Sequence substitutions in a minibinder directed at Hfq

The target was the RNA chaperone Hfq from a Planctomycetota bacterium, a member of a family that helps small RNAs pair with messenger RNAs. The site considered here comprised its helical N-terminal region and the neighbouring strands and loops.

Target sequence: MGTLPALKVFEEEISQLKKQVEGIRKKMKAAGPGPASADILNRYVGKRVAFALRNGQEVAATLVEHDRYNCLVETGDGQMVLLKHAIDTVKPLE

Starting binder sequence: SRRRLLRRARRYSRRRLRRILRRALRGLRNGMPLRIRDEDGGILFAYASPSMLDAIEIVLRNGSSENIAQMIAILGDYLSPEFMRRIMQ

Predicted structure:
């Protein structure tokens, strides 16, 4: 694959990712599918938690809600969607 | 902005541009997330996909100075300002 097509592939992947994640965030804010009743994250809704991400970074935020695949969180920078498969651990902060 | 970053990157040597892009690729391969700003001003985190990493590597290996500068400018929209400042020096 040449370099000009590679630049276009990168931009297209970003565009698709933006649309996917924006759609998830809007659905979760409005009325997304709920988590399974046994999901252990249910007990942390409304609480401050630390998310240790697969990339080694940590995000401290309030868990606003979650569904099967996603967490909607509130940080000092605003709201953020964390994909559950990108999270290693969740620790309560309160 | 992307446009300003591209203007700056165009002034760098090809060797410097390749060094910057290699550092960015290494960070992404080590799990640094992309930071994606949505229309409402929120920030969304996501990992670069294998195809995105492959695209960056193709530009790194085969790209002209202009191609590499363009990729750096694009990445500047999605990497933290602190990280970008560090790799651009």
């Amino acid at each position: 694959m040449g370099t000009l097509p590679a630049l276009k592939v990168f931009e297209e992947e970003i565009s698709q990712l933006k649309k996917q994640v924006e759609g998830i965030r809007k659905k979760m804010k409005a009325a997304g599918p709920g988590p399974a009743s046994a999901d252990i994250l249910n007990r942390y809704v409304g609480k401050r938690v630390a998310f240790a991400l697969r990339n080694g970074q940590e995000v401290a935020a309030t868990l606003v809600e979650h569904d099967r695949y996603n967490c909607l969180v509130e940080t000092g920078d605003g709201q953020m969607v964390l994909l559950k498969h990108a999270i290693d651990t969740v620790k309560p902060l309160e | 902005s992307r446009r300003r970053l591209l203007r700056r990157a165009r002034r760098y040597s090809r060797r410097r541009l390749r060094r910057i892009l290699r550092r960015a690729l290494r960070g992404l391969r080590n799990g640094m997330p992309l930071r994606i700003r949505d229309e409402d001003g929120g920030i969304l985190f996501a990992y670069a996909s294998p195809s995105m990493l492959d695209a960056i590597e193709i530009v790194l290996r085969n790209g002209s100075s202009e191609n590499i500068a363009q990729m750096i400018a694009i990445l500047g929209d999605y990497l933290s300002p602190e990280f970008m400042r560090r790799i651009m020096q």

The 89-residue starting binder had no reliable modelled position on the target. Each candidate was compared with the parent sequence, meaning the best design up to that point. None of these binders was made or assayed, and all structures and binding outcomes are computational predictions.

1. Relative to the parent sequence, A46M gave a predicted equivalent binder. The substitution replaced a methyl group in the binder's second strand with a longer hydrophobic side chain. Neither residue could be placed reliably against the target, and the starting sequence was retained.

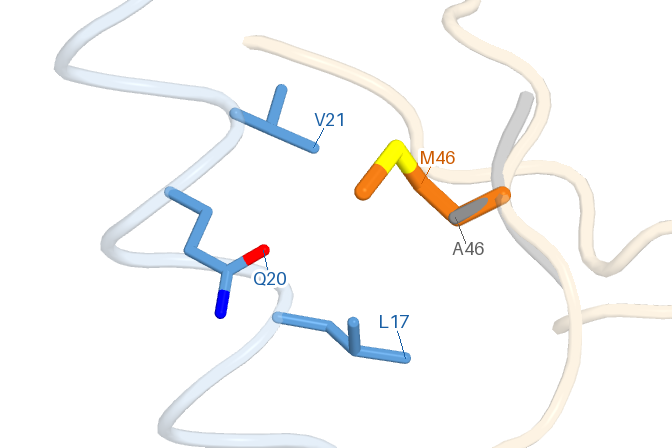
A46M near target L17, Q20 and V21, with the old binder laid onto the new pose; the old side chain is gray, the new one orange and target residues blue. The close-ups each come from a single predicted structure, whose polar contacts are dashed; a bond that most other predictions lack is treated as absent in the text.

2. The candidate carrying M32R and Q70M was predicted to bind about as well as the parent. It added a positive charge to a loop and made a position in the fourth helix nonpolar. Placement remained uncertain at both positions, and neither substitution was kept.

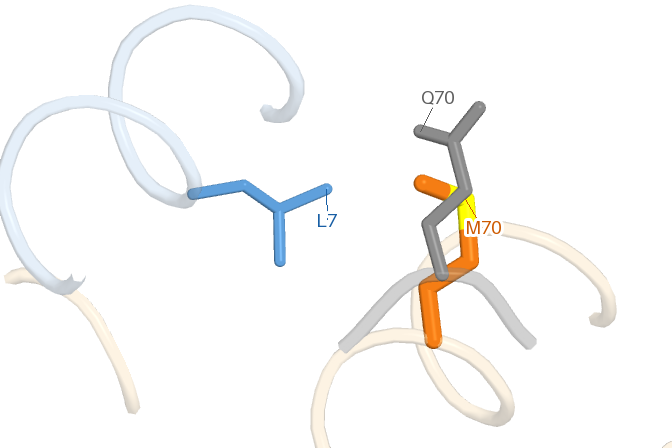
Q70M beside target L7.

3. The prediction for S51F placed it level with the parent. In the third helix, where serine had no dependable placement, the phenyl ring lay against target E13. Contact with a charged surface residue may have offered little hydrophobic burial, and the parent stood.

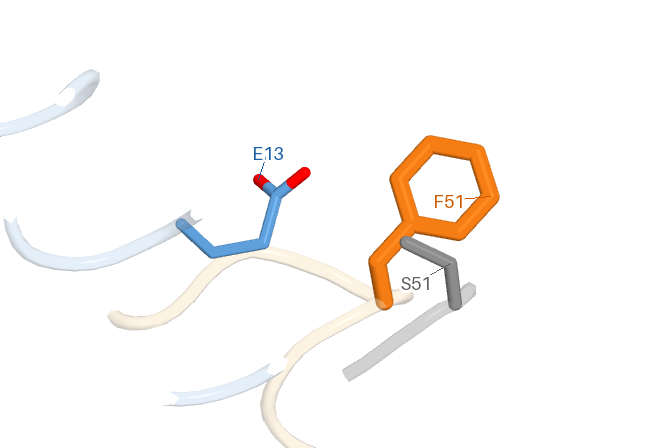
S51F beside target E13.

4. With L44Y in the sequence, predicted affinity was essentially unchanged. A larger, aromatic side chain in the second strand left the binding geometry unresolved, so leucine remained.

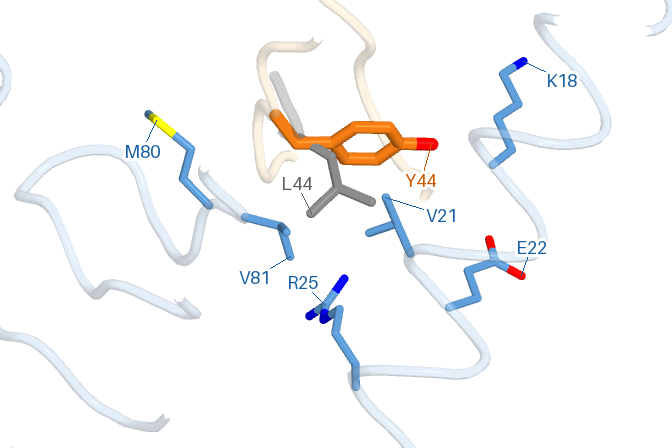
L44Y with target K18, V21, E22, R25, M80 and V81.

5. Modelled binding after G63D and I74M moved neither up nor down. The first put an acid into a loop, and the second gave the fourth helix a more flexible hydrophobic residue. There were no trustworthy contacts to interpret, and both were set aside.

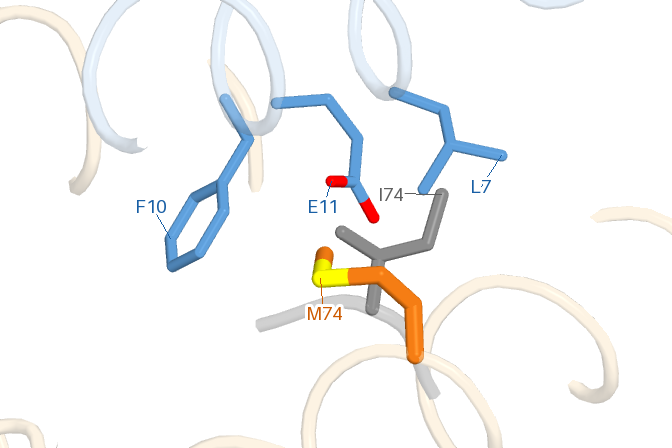
I74M with target L7, F10 and E11.

6. The I36F candidate's predicted grip on the target was far tighter than before. Whereas isoleucine in the first strand had no settled position, phenylalanine rested against I14, L17 and K18 of the target helix. Its broad ring probably covered the two aliphatic side chains and the hydrocarbon stem of the lysine well enough to anchor the binder. This candidate became the parent.

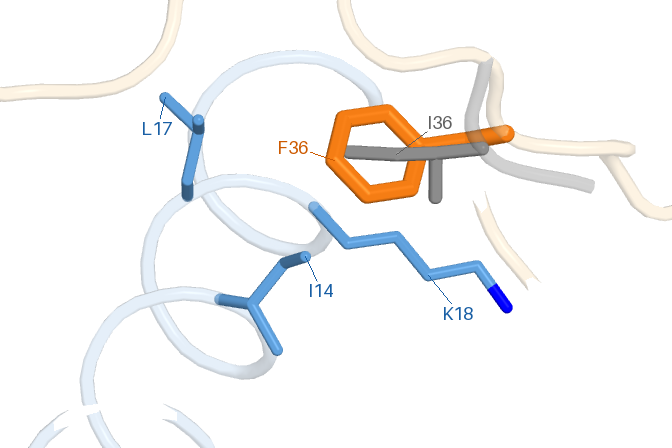
I36F with target I14, L17 and K18, the old binder laid onto the new pose.

7. A55K made the design a better predicted binder than its parent. Alanine in the third helix had touched target A6 and F10, and lysine extended this to M1 and V9. Elsewhere, binder M52 gained a backbone hydrogen bond to target E13, and binder Q70 met target L7. A larger, polar side chain apparently suited this stretch of helix, which has both nonpolar and acidic residues, better than a methyl group did. The substitution was carried forward.

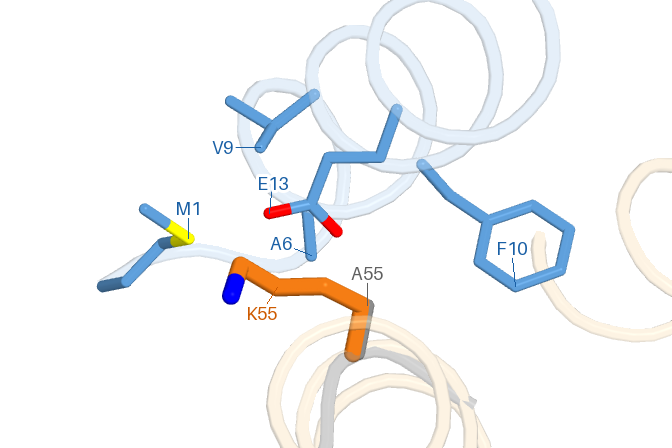
A55K with target M1, A6, V9, F10 and E13.

8. The candidate combining D38S and I56D was predicted to bind far more weakly. In the parent, D38 in the first strand formed a salt bridge with target R25, and I56 in the third helix lay against target F10. The candidate could no longer be positioned reliably. Removing the ion pair and putting a carboxylate beside a hydrophobic ring were both plausible causes, but they were not separated. Both substitutions were discarded.

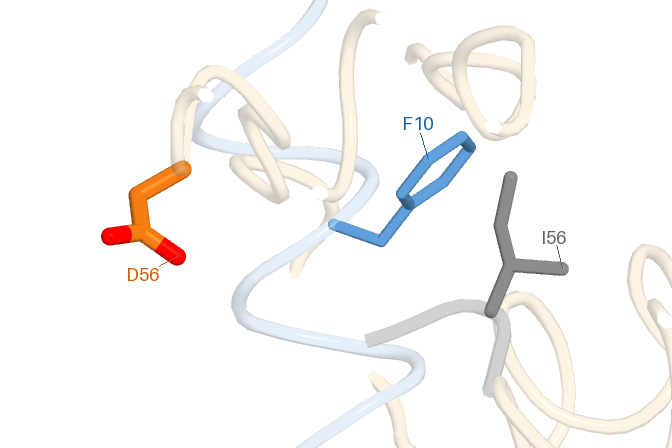
I56D beside target F10, the variant laid onto the earlier design's pose.

9. The prediction for F45M with E66D placed the pair above the parent. Methionine in the second strand preserved phenylalanine's contacts with target D77, G78 and M80 and its main-chain hydrogen bond with Q79, and also reached T75. Position 66, in the fourth helix, made no persistent contact with either acid. Binder N67 came against target T3, while the M52 bond to target E13 disappeared. A flexible chain may have followed the target's loop better than a rigid ring, although neither substitution was isolated. Both entered the parent.

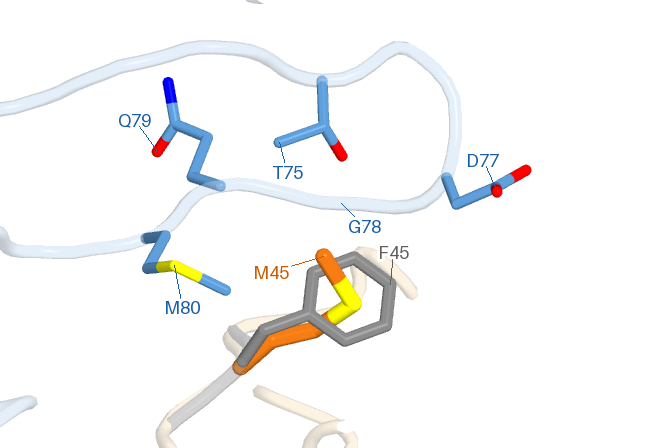
F45M with target T75, D77, G78, Q79 and M80.

10. Once R37P was introduced, computed affinity stayed about the same. Arginine in the first strand had only grazed target K18, and proline made no lasting contact; binder N67 also left target T3. The position seemed to contribute little, and arginine was retained.

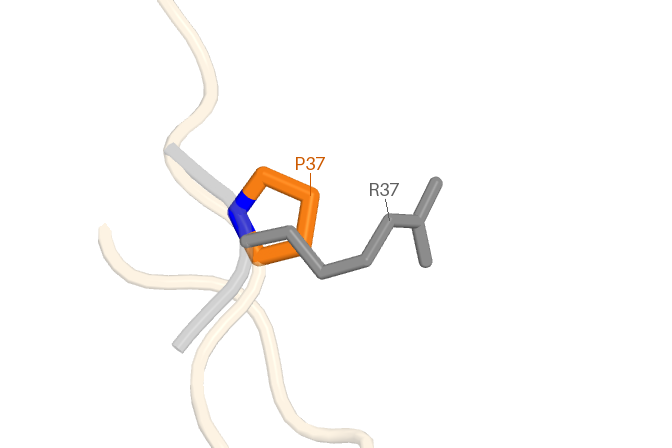
R37P, with no target residue close enough to be drawn.

11. Modelled binding after K55R showed no clear movement. Arginine met the same target residues as lysine, namely M1, A6, V9 and F10, although the contact between binder N67 and target T3 was lost. The two long, basic side chains appeared interchangeable, and the parent was unchanged.

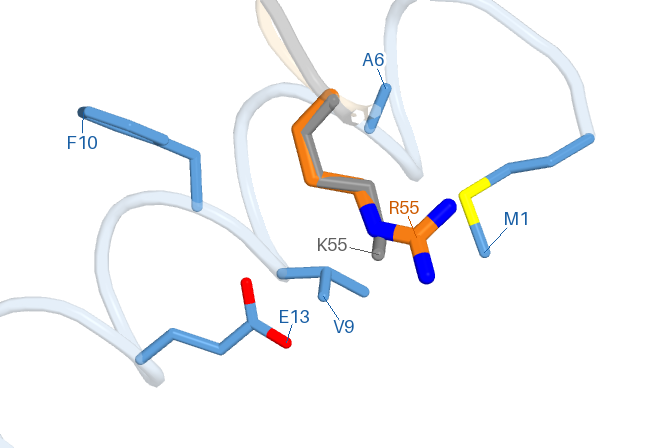
K55R with target M1, A6, V9, F10 and E13.

12. With L44A and L75V, the predicted grip was looser than before. L44 in the second strand had nestled against target V21, E22, R25 and Q79, whereas alanine only brushed V21, R25 and Q79. Valine in the fourth helix kept the contact with target F10. Binder M45 lost target T75 and G78, and binder Y47 lost target M80. New salt bridges from binder D40 to target R25 and K29, and a contact from M52 to target I14, did not compensate. Lost packing around position 44 was the likelier cause, though L75V could not be excluded. Neither was kept.

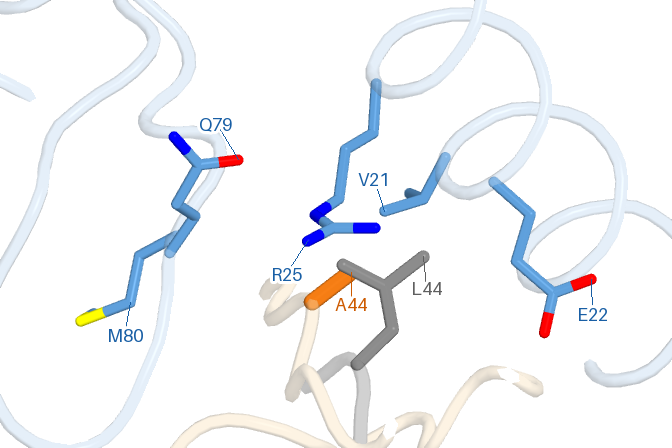
L44A with target V21, E22, R25, Q79 and M80.

13. Relative to the parent, K55N yielded a comparable predicted binder. Asparagine kept only target A6 among lysine's contacts but hydrogen-bonded to E13. Binder M45 gained a main-chain bond with target V81 and M52 reached target I14, while binder I58 and N67 parted from target M1 and T3, respectively. These exchanges may have balanced, suggesting that a positive charge was not essential here. Lysine stayed.

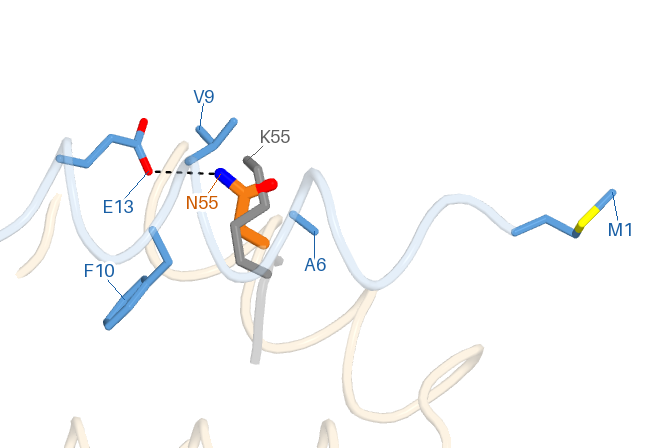
K55N with target M1, A6, V9, F10 and E13.

14. The Y47W candidate and the parent were expected to bind about equally. Tyrosine at this loop position lay against target L53 and M80; tryptophan kept M80 but traded L53 for Q57 and V59. Binder N30 lost its backbone hydrogen bond to target Q57, and N67 its contact with target T3. The larger ring seemed only to redistribute contacts and was not adopted.

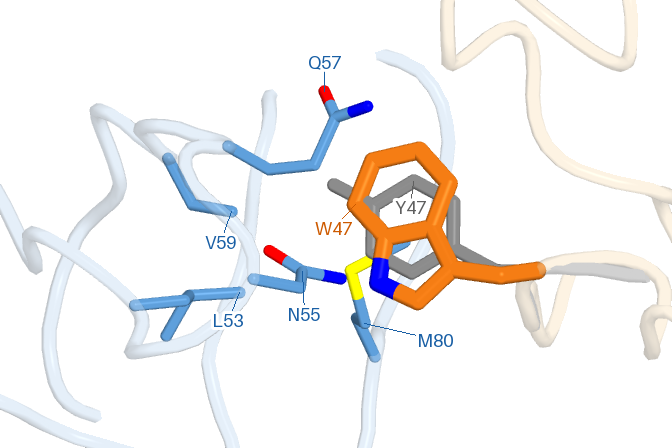
Y47W with target L53, N55, Q57, V59 and M80.

15. The prediction for R37A put it on a par with the parent. Arginine had marginal contact with target K18, and alanine was similarly peripheral to K18 and E22. As with proline, this suggested a dispensable side chain, and the parent remained as it was.

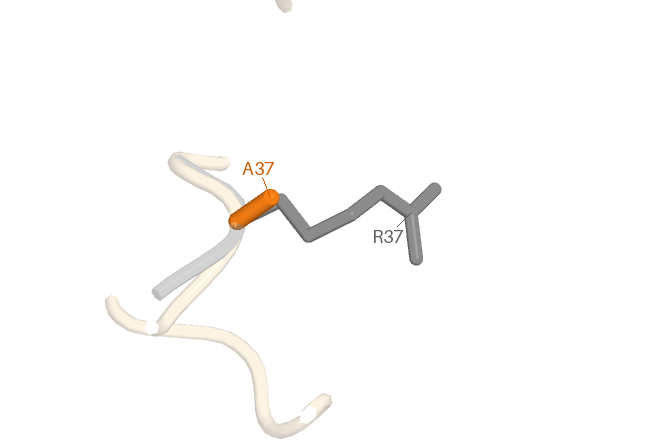
R37A, with no target residue near enough to be drawn.

16. With Y47M, G63R and N67D in the sequence, predicted affinity was higher. M47 kept target L53 but gave up M80. Where glycine had scarcely reached target T3, R63 extended from its loop to hydrogen-bond with the backbone of target M1 and G2 and lie against M1 and A6. D67, in the fourth helix, added a hydrogen bond to the existing contact with target T3.

Elsewhere, binder M45, A46 and M52 gained a main-chain bond with target V81, contact with V21 and contact with I14, respectively. Binder N30 and S51 lost their hydrogen bonds to target Q57 and E13, and L34 left target I14. Securing the target's N-terminus may have produced the gain, but no single substitution could be credited. All three were carried forward.

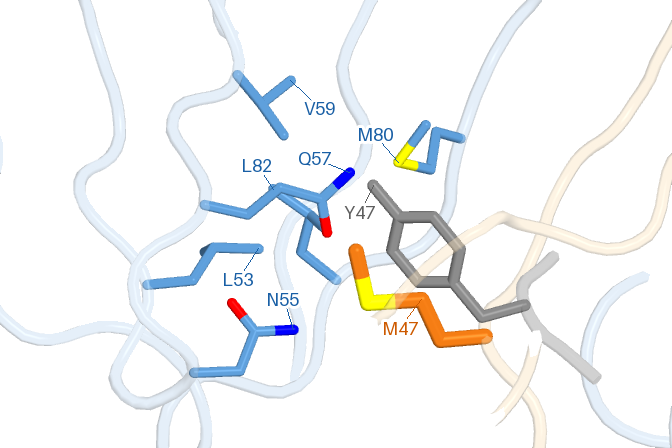
Y47M with target L53, N55, Q57, V59, M80 and L82.

17. Modelled binding after M45Y moved sharply downward. Tyrosine retained the main-chain bonds with target Q79 and V81 and the contacts with D77, G78 and M80, and added a hydrogen bond to D77, but lost T75. Binder R37 gained a backbone hydrogen bond to target K18, while F36 lost target V21. These modest shifts did not explain the size of the decline, though the earlier phenylalanine result was also consistent with a ring fitting poorly here. Methionine was retained.

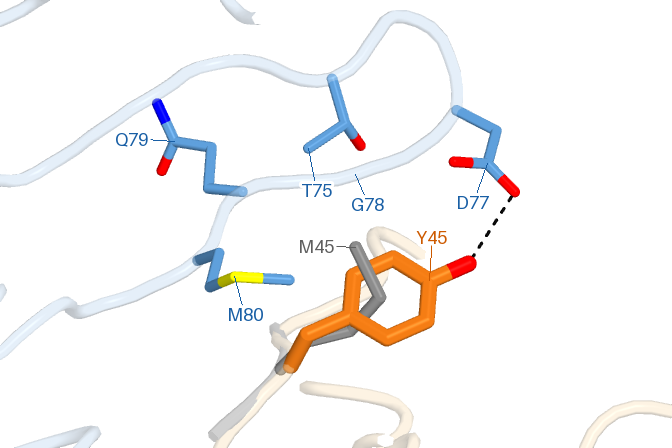
M45Y with target T75, D77, G78, Q79 and M80.

The best design overall was candidate 16, which carried I36F, F45M, Y47M, A55K, G63R, E66D and N67D. It was predicted to bind far better than the starting sequence, and its interface was modelled with confidence.

Final binder sequence: SRRRLLRRARRYSRRRLRRILRRALRGLRNGMPLRFRDEDGGILMAMASPSMLDKIEIVLRNRSSDDIAQMIAILGDYLSPEFMRRIMQ

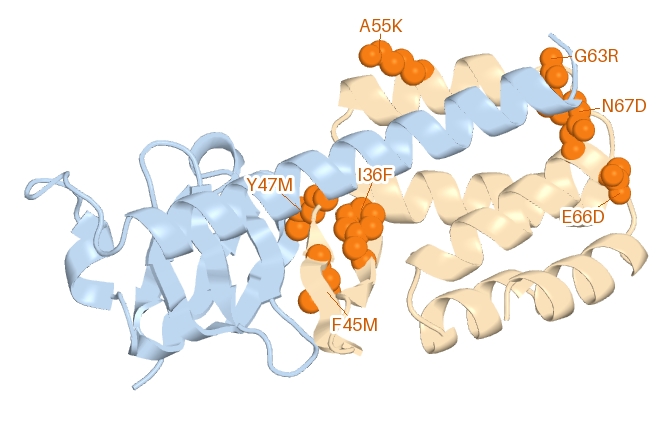
The whole final complex, with the target pale blue, the binder pale orange and side chains differing from the start as orange spheres.

The predictions favoured a binder that covered the nonpolar face of the target's N-terminal helix. The clearest preference was for phenylalanine at binder position 36, against target I14, L17, K18 and V21. Hydrophobic binder residues I56, M71, I74 and L75 surrounded target F10, with M52 and Y78 on target I14. Binder L44 bridged the target's helix and strand, while I43 and M45 paired with the main chain at target Q79 and, for M45, V81. Position 45 fared best with flexible methionine.

Polar contacts bordered this core in the final model: binder D38 with target R25, R2 with target E11, and R63 and D67 with the target's first residues. Position 55 accepted lysine, arginine or asparagine, with lysine finally resting on target E13, and position 37 tolerated every residue tried. The predictions argued against tyrosine at 45, against shortening 44 and 75 together, and against removing the acid at 38 while introducing one at 56. Additional salt bridges or hydrogen bonds did not guarantee better predicted binding where packing was lost.